User: The target is a PqqD family protein from unclassified Candidatus Omnitrophota: MVTSGFWNRVYRKNSNFIAREIAGEIIIVPIKREAQELSAIYNLSNEVAVRIWKLINGKRTLSEIKEKILQEFDVKEQQLKKDLREFIADLEKVGAVKKK

The starting binder is this nanobody, numbered sequentially along its chain: QVQLVESGGGSVQAGGSLRLSCVASGDTSRIKSMGWFRQAPGKEREGVAALRLVLNLKYYADSVKGRFTVSLDNAKNTVYLQMNSLKPEDTALYYCAASVRGWSVPIEEGDFDYWGQGTQVTVSA

A model of the two together, with the target as the first chain:
Amino acid sequence: MVTSGFWNRVYRKNSNFIAREIAGEIIIVPIKREAQELSAIYNLSNEVAVRIWKLINGKRTLSEIKEKILQEFDVKEQQLKKDLREFIADLEKVGAVKKK
Amino acid sequence: QVQLVESGGGSVQAGGSLRLSCVASGDTSRIKSMGWFRQAPGKEREGVAALRLVLNLKYYADSVKGRFTVSLDNAKNTVYLQMNSLKPEDTALYYCAASVRGWSVPIEEGDFDYWGQGTQVTVSA
């Protein structure tokens, strides 16, 4: 399956969520009081996940995020590509980020 | 097949802490998320906390936020639930669950493929 457009995508944080950094972790809480909002708080405690979150700014492509992570962490590129795909998909599914 | 074994349940006074463990064994290579559910007497089983194994995105039910922490030890295929500031309302049978799929929001029983037998947590006033 070819998804060549994925790495050129730009994501932004969803303004319907508030994020706070506490002791190196990110806590993400929805602002809106819809039915699903009653049940969910999200937490990022993995250092790579925290860094990916901070790099999402509405301007960087996913490729640029990947390259910055490869420069900063001792990780294999193929594993990071798989992990980043799943992580971005998870964040989008819960509504914490949106494609620009 | 995946087998899940919980431990760490017990009795504690309100305000106390307990740590639950869940060890996954068998064909664990396809597990994508693990989590904890609980069922109080006379109530439906509800999701408590879960995490995605990839990069540890974590979910918590509103009723346990700030008090419970889910974590993963990949080397041991073990997920933990640290329960602090326990209340009588937390009394329940706690189940470990694992999914070879993702999860939905909110986390529901139907998203999980494998289940443990449960471990009892009792919090007295």
């Amino acid at each position: 399956m070819v998804t060549s457009g994925f790495w050129n995508r730009v994501y932004r944080k969803n303004s319907n969520f508030i994020a706070r950094e506490i002791a190196g972790e990110i806590i993400i809480v929805p602002i809106k009081r819809e039915a699903q909002e009653l049940s969910a708080i999200y937490n990022l405690s993995n250092e790579v996940a925290v860094r990916i979150w901070k790099l999402i700014n509405g301007k960087r492509t996913l490729s640029e995020i990947k390259e910055k992570i490869l420069q900063e962490f001792d990780v294999k590129e193929q594993q990071l590509k798989k992990d980043l795909r799943e992580f971005i998909a998870d964040l989008e599914k819960v509504g914490a980020v949106k494609k620009k | 097949q995946v087998q899940l074994v919980e431990s760490g349940g017990g009795s504690v006074q309100a305000g106390g802490s307990l740590r639950l463990s869940c060890v996954a064994s068998g064909d664990t290579s396809r597990i994508k998320s693990m989590g904890w559910f609980r069922q109080a007497p006379g109530k439906e089983r509800e999701g408590v906390a879960a995490l995605r194994l990839v990069l540890n995105l974590k979910y918590y039910a509103d009723s346990v936020k700030g008090r419970f922490t889910v974590s993963l030890d990949n080397a041991k295929n073990t997920v933990y639930l640290q329960m602090n500031s326990l209340k009588p309302e937390d009394t329940a049978l706690y189940y470990c669950a694992a999914s070879v799929r993702g999860w939905s929001v909110p986390i529901e029983e139907g998203d999980f493929d494998y289940w443990g037998q449960g471990t009892q947590v009792t919090v007295s006033a």

Expert: All structures and binding outcomes here are computed predictions, not measurements.

User: With the starting nanobody as the template, how should its V105->P mutant rank in binding?

Expert: Below the template, by prediction. In CDR3, V105 rests against target Y42 and V94, and its backbone hydrogen-bonds to target Q36. The mutant has no reliable pose, perhaps because proline restricts the backbone and removes its amide hydrogen.

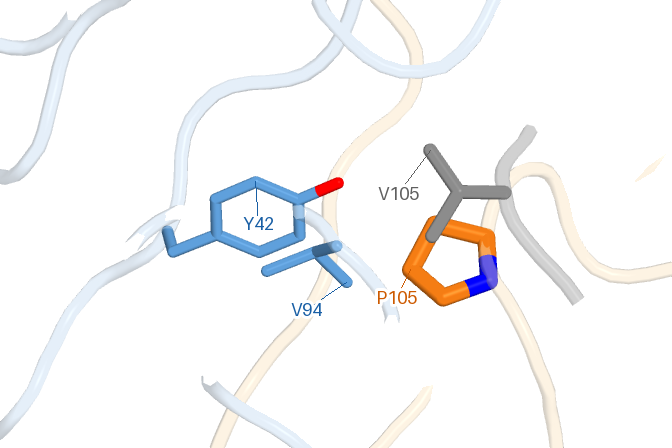
Binder edit V105->P beside target Y42 and V94, with the old side chain gray, the new one orange and target residues blue. Throughout, dashed lines are the polar contacts of just the one model drawn; the description keeps to bonds found in a majority of the models.

User: What's the binding verdict on L55->I with L57->F?

Expert: Unfavorable: much weaker predicted binding. These CDR2 leucines cover a largely hydrophobic patch, L55 on target V48 and F87, and L57 on target Y42, L44, D90 and L91. The mutant cannot be placed confidently, suggesting that shape matters as well as hydrophobicity, though either edit could be responsible.

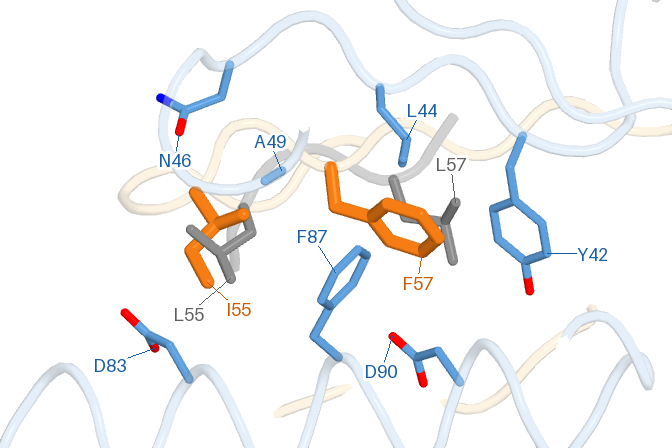
Binder edits L55->I and L57->F near target Y42, L44, F87 and D90.

User: If the N56->D mutant were made, would it lose grip on the target?

Expert: No, its grip is predicted to tighten, and it becomes the template. In CDR2, N56 only brushes target N43, S45 and N46, whereas D56 hydrogen-bonds to that serine. A carboxylate is a good acceptor, which may explain the gain.

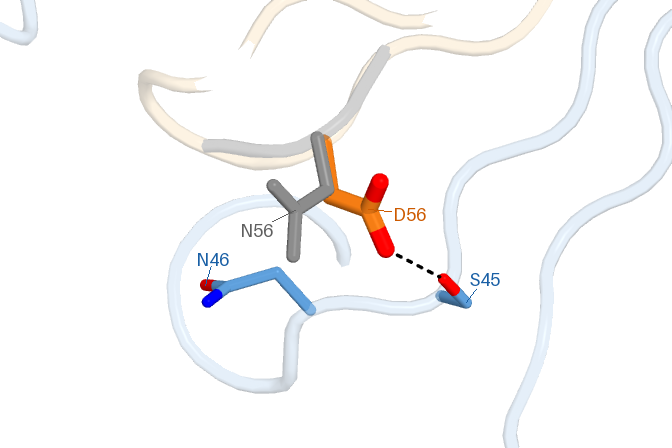
Binder edit N56->D beside target S45 and N46.

User: Describe how the V54->F mutant binds compared with the template.

Expert: It is expected to bind far more weakly. V54 in CDR2 lies against D83 on a target helix. No dependable pose emerges with phenylalanine, whose ring may be too bulky there.

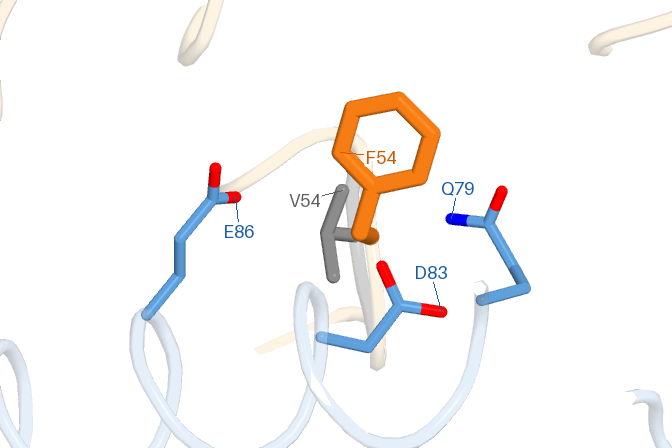
Binder edit V54->F near target Q79, D83 and E86.

User: Would a mutant with L55->F and I107->V bind better or worse?

Expert: Neither; predicted binding is about the same, so the template stays. F55 keeps leucine's contacts with target V48, D83 and F87 and adds target A49 and I52. However, binder L57 loses target Y42 and L91, which may offset that gain. Position 107 in CDR3 makes no consistent contact with either side chain.

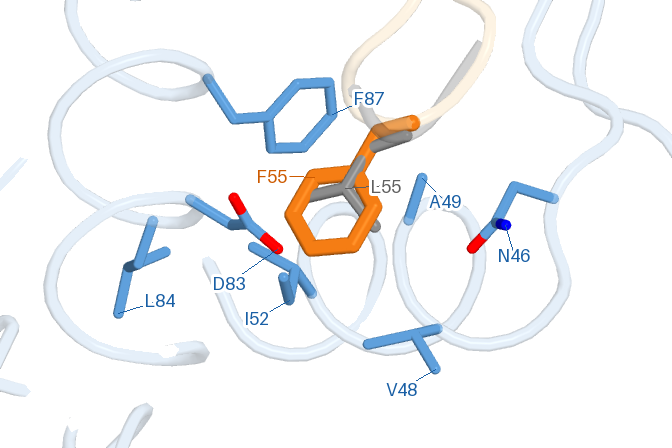
Binder edit L55->F among target V48, A49, I52, D83 and F87.

User: Where should D56->G with S104->G rank against the template?

Expert: Below it in predicted binding. G56 gives up the hydrogen bond to target S45 and only skims target N43, L44 and S45. In CDR3, S104 has no lasting contact, and G104 just grazes target K93. The lost bond is a plausible cause, but this pair does not separate the edits.

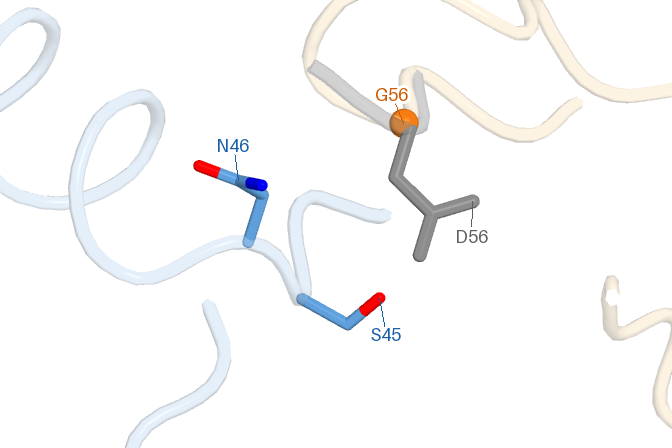
Binder edit D56->G beside target S45 and N46.

User: What's the verdict on R52->N with K58->H?

Expert: Unfavorable: far weaker computed binding. In CDR2, R52 forms salt bridges with target E86 and D90, while K58 pairs backbone to backbone with target N43 and hydrogen-bonds to target S45. The mutant's placement is uncertain. Removing a positive charge beside an acidic helix may hurt, though the histidine could also contribute.

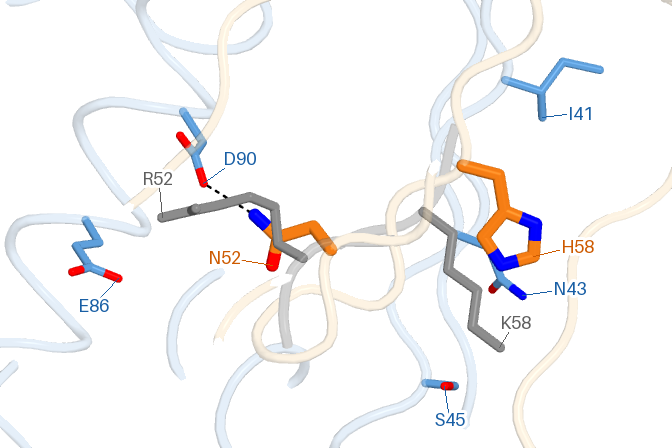
Binder edits R52->N and K58->H with target N43, S45, E86 and D90.

User: Would L55->I alone cost the binder its grip?

Expert: Yes, its modelled grip loosens greatly. L55 nestles against target V48, D83 and F87, and the mutant finds no convincing pose. Isoleucine is the same size but branches next to the backbone, a shape that probably fits poorly here.

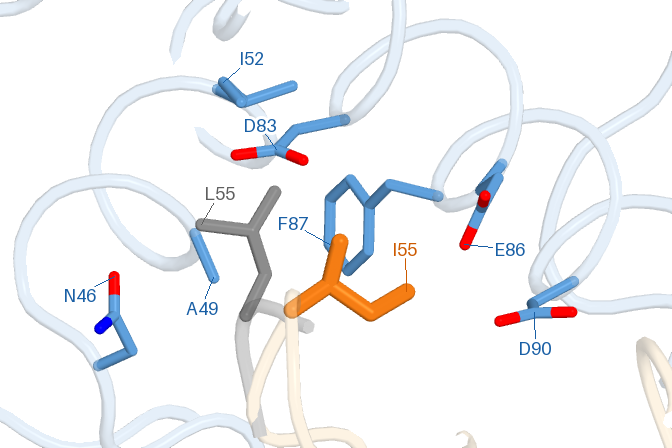
Binder edit L55->I, laid onto the earlier design's pose, near target A49, I52, D83 and F87.

User: How does a mutant with D56->L and L57->I bind compared with the template?

Expert: Far more weakly, the predictions say. Leucine's side chain cannot replace D56's hydrogen bond to target S45, and isoleucine may disturb L57's fit against target Y42, L44 and L91. With paired edits and no trustworthy pose, the cause stays open.

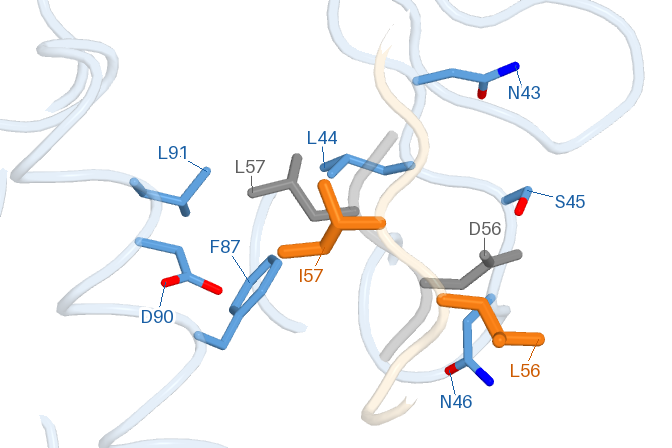
Binder edits D56->L and L57->I near target L44, S45 and L91.

User: Would the V105->I mutant bind better or worse?

Expert: Much worse, as modelled. In this template V105 leans on target V94, and the mutant has no settled pose. That contact does little to explain so large a loss from one extra carbon.

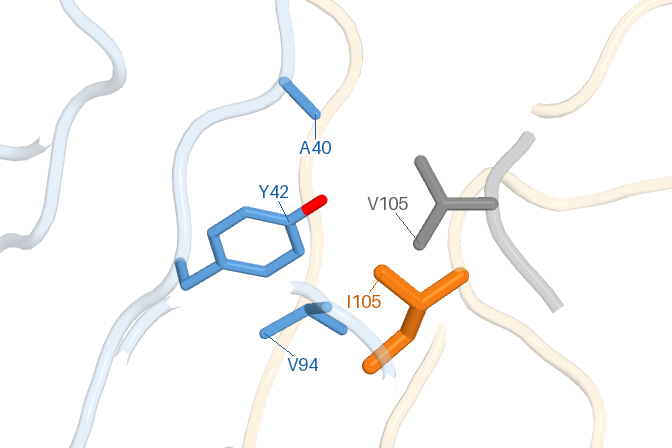
Binder edit V105->I near target A40, Y42 and V94.

User: How should K58->N rank against the template?

Expert: Lower in predicted binding. N58 keeps the backbone pairing with target N43 and the bond to target S45, and adds a hydrogen bond to N43. But binder D56 loses its own bond to S45 and rests against target N46, so the cost may come from disturbing a neighbor.

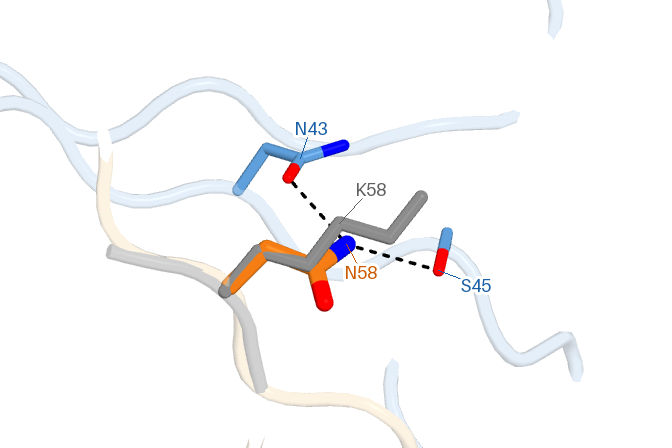
Binder edit K58->N beside target N43 and S45.

User: What's the binding verdict on V54->K?

Expert: Unfavorable: binding is expected to be much weaker. V54 touches target D83, so a positive charge might seem suitable, yet no reliable pose results. As with phenylalanine, the larger side chain may not fit.

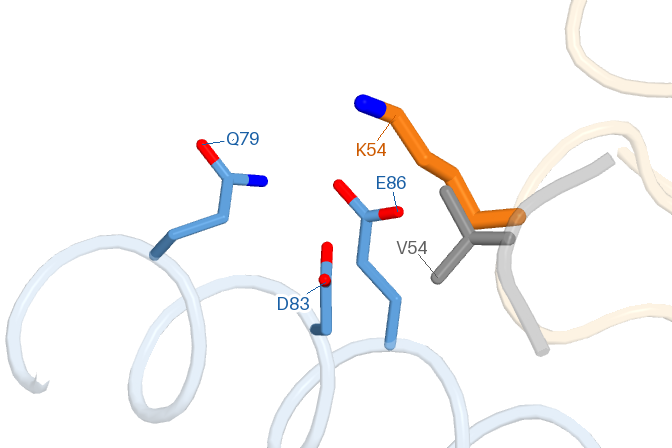
Binder edit V54->K near target Q79, D83 and E86.

User: If the L57->R mutant were made, would it lose grip?

Expert: Yes, its predicted grip loosens sharply. L57 sits among target Y42, L44 and L91, and the mutant cannot be positioned with confidence. Burying a long, charged side chain in that hydrophobic patch is probably costly.

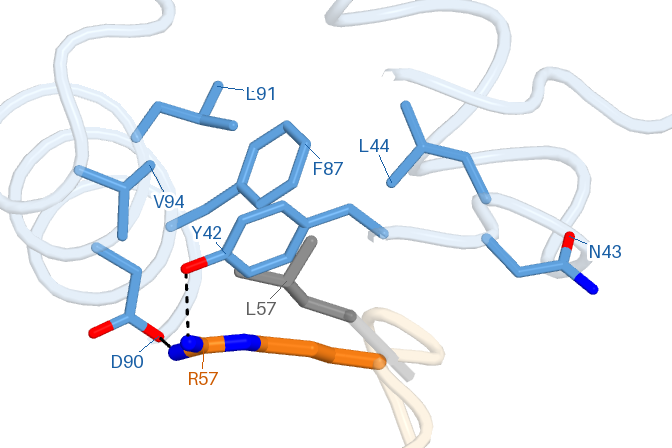
Binder edit L57->R among target Y42, L44, D90 and L91.

User: Describe how V54->Q with K58->E binds relative to the template.

Expert: It binds far more weakly in the predictions, with no clear pose. Glutamine lengthens the side chain facing target D83, and glutamate reverses the charge beside target N43 and S45. Either change could account for the loss.

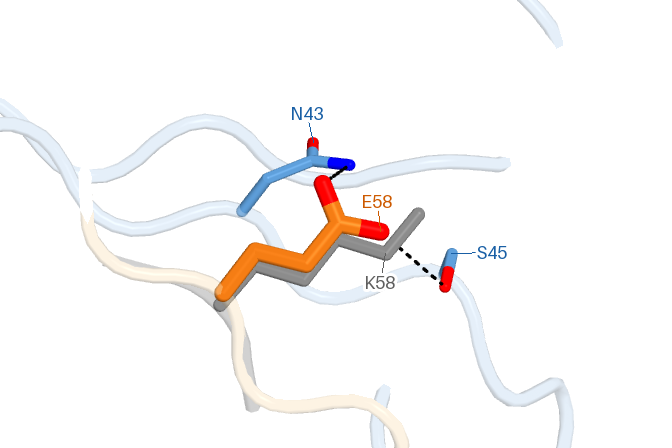
Binder edit K58->E beside target N43 and S45.

User: Would the S104->F mutant bind better or worse?

Expert: Far worse, by prediction. S104 has no steady partner on the target, so lost contacts do not explain this. The mutant's pose is uncertain, but a large ring might crowd the interface or reshape CDR3.

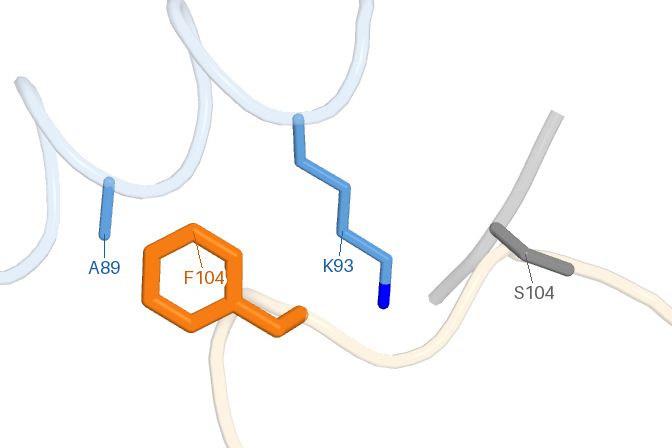
Binder edit S104->F, laid onto the earlier design's pose, near target A89 and K93.

User: How should V105->K with P106->E rank against the template?

Expert: Above it in predicted binding, and both edits enter the template. K105 keeps the contact with target V94 and gains a backbone hydrogen bond to target Y42. E106 brushes target L38, where proline has no regular contact. Meanwhile, binder R52 loses its salt bridge to target E86, and binder L57 and D62 lose target Y42 and S39, respectively. Replacing proline may let CDR3 settle differently, but neither edit can be credited alone.

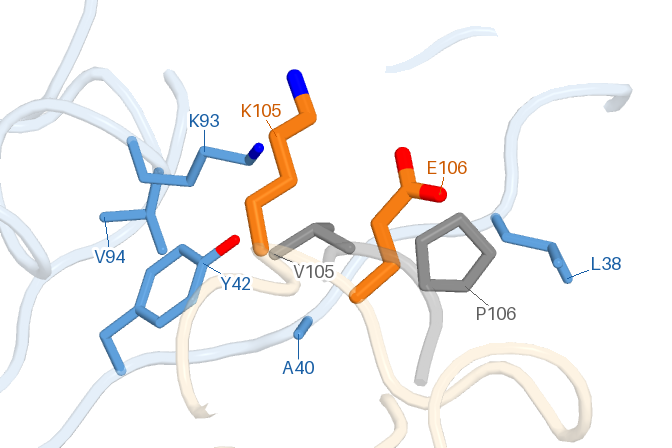
Binder edits V105->K and P106->E near target L38, Y42 and V94.

User: What's the verdict on S104->G by itself?

Expert: Favorable: stronger predicted binding, making this the template. S104 now grazes target V94, and G104 lightly touches target K93 as well. Such faint contacts explain little; glycine may ease the loop's shape. This also hints that D56->G drives the earlier pair's loss, although the template differs.

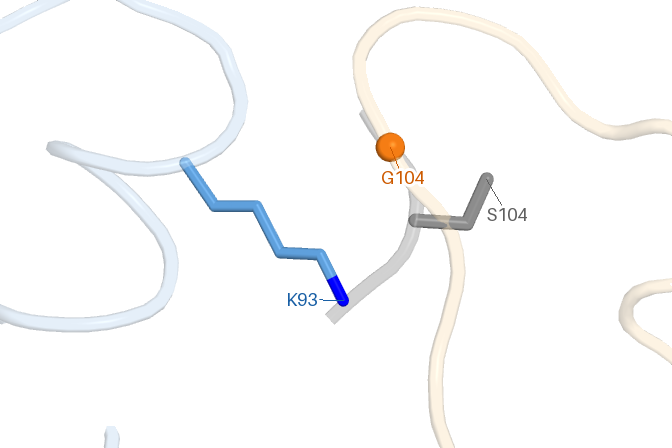
Binder edit S104->G beside target K93.

User: Would a mutant with L57->N and Y59->F lose grip?

Expert: Yes, its grip is expected to loosen greatly. L57 contacts target L44, D90 and L91, while Y59, also in CDR2, lies against target A40 and Y42. No credible pose emerges. Polar asparagine probably suits leucine's patch poorly, but losing the tyrosine hydroxyl may matter too.

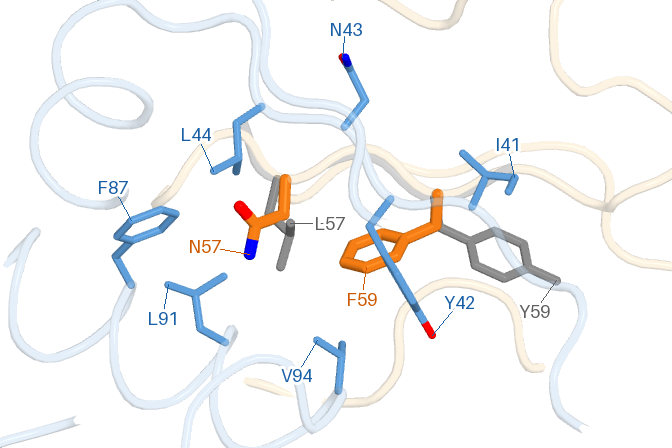
Binder edits L57->N and Y59->F, laid onto the earlier design's pose, near target Y42, L44 and L91.

User: Which design is best overall?

Expert: The one carrying N56->D, S104->G, V105->K and P106->E: QVQLVESGGGSVQAGGSLRLSCVASGDTSRIKSMGWFRQAPGKEREGVAALRLVLDLKYYADSVKGRFTVSLDNAKNTVYLQMNSLKPEDTALYYCAASVRGWGKEIEEGDFDYWGQGTQVTVSA

It is predicted to bind far better than the starting nanobody, with a confidently modelled interface.

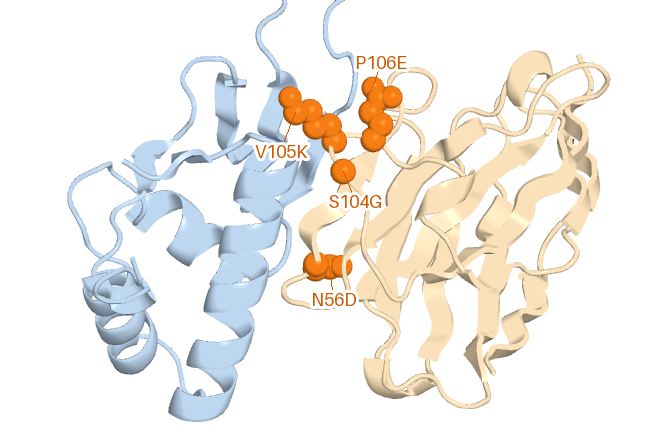
The final complex, with the target pale blue, the binder pale orange and side chains that differ from the start as orange spheres.

User: What does this target want from a binder?

Expert: The predictions favor an interface carried by CDR2. Binder K58 and framework Y60 pair their backbones with the target strand at N43 and I41, supported by binder Y59, D62 and K65. Binder L55 and L57 cover the hydrophobic patch around target L44, V48, F87 and L91. Leucine suits both positions, and phenylalanine is tolerated at 55.

Around that core, the predictions favor a compact valine at binder position 54, an arginine at 52 to pair with target D90, and aspartate at 56 with lysine at 58 to hydrogen-bond to target S45. In CDR3 they favor glycine at 104 and the K105 and E106 pair, with K105 meeting target Y42 and V94.

They disfavor larger side chains at binder positions 54 and 104, isoleucine at 55, arginine at 57, asparagine at 58, and proline or isoleucine at 105. The case for keeping binder R52 and Y59 is less direct, since each changes only alongside another edit.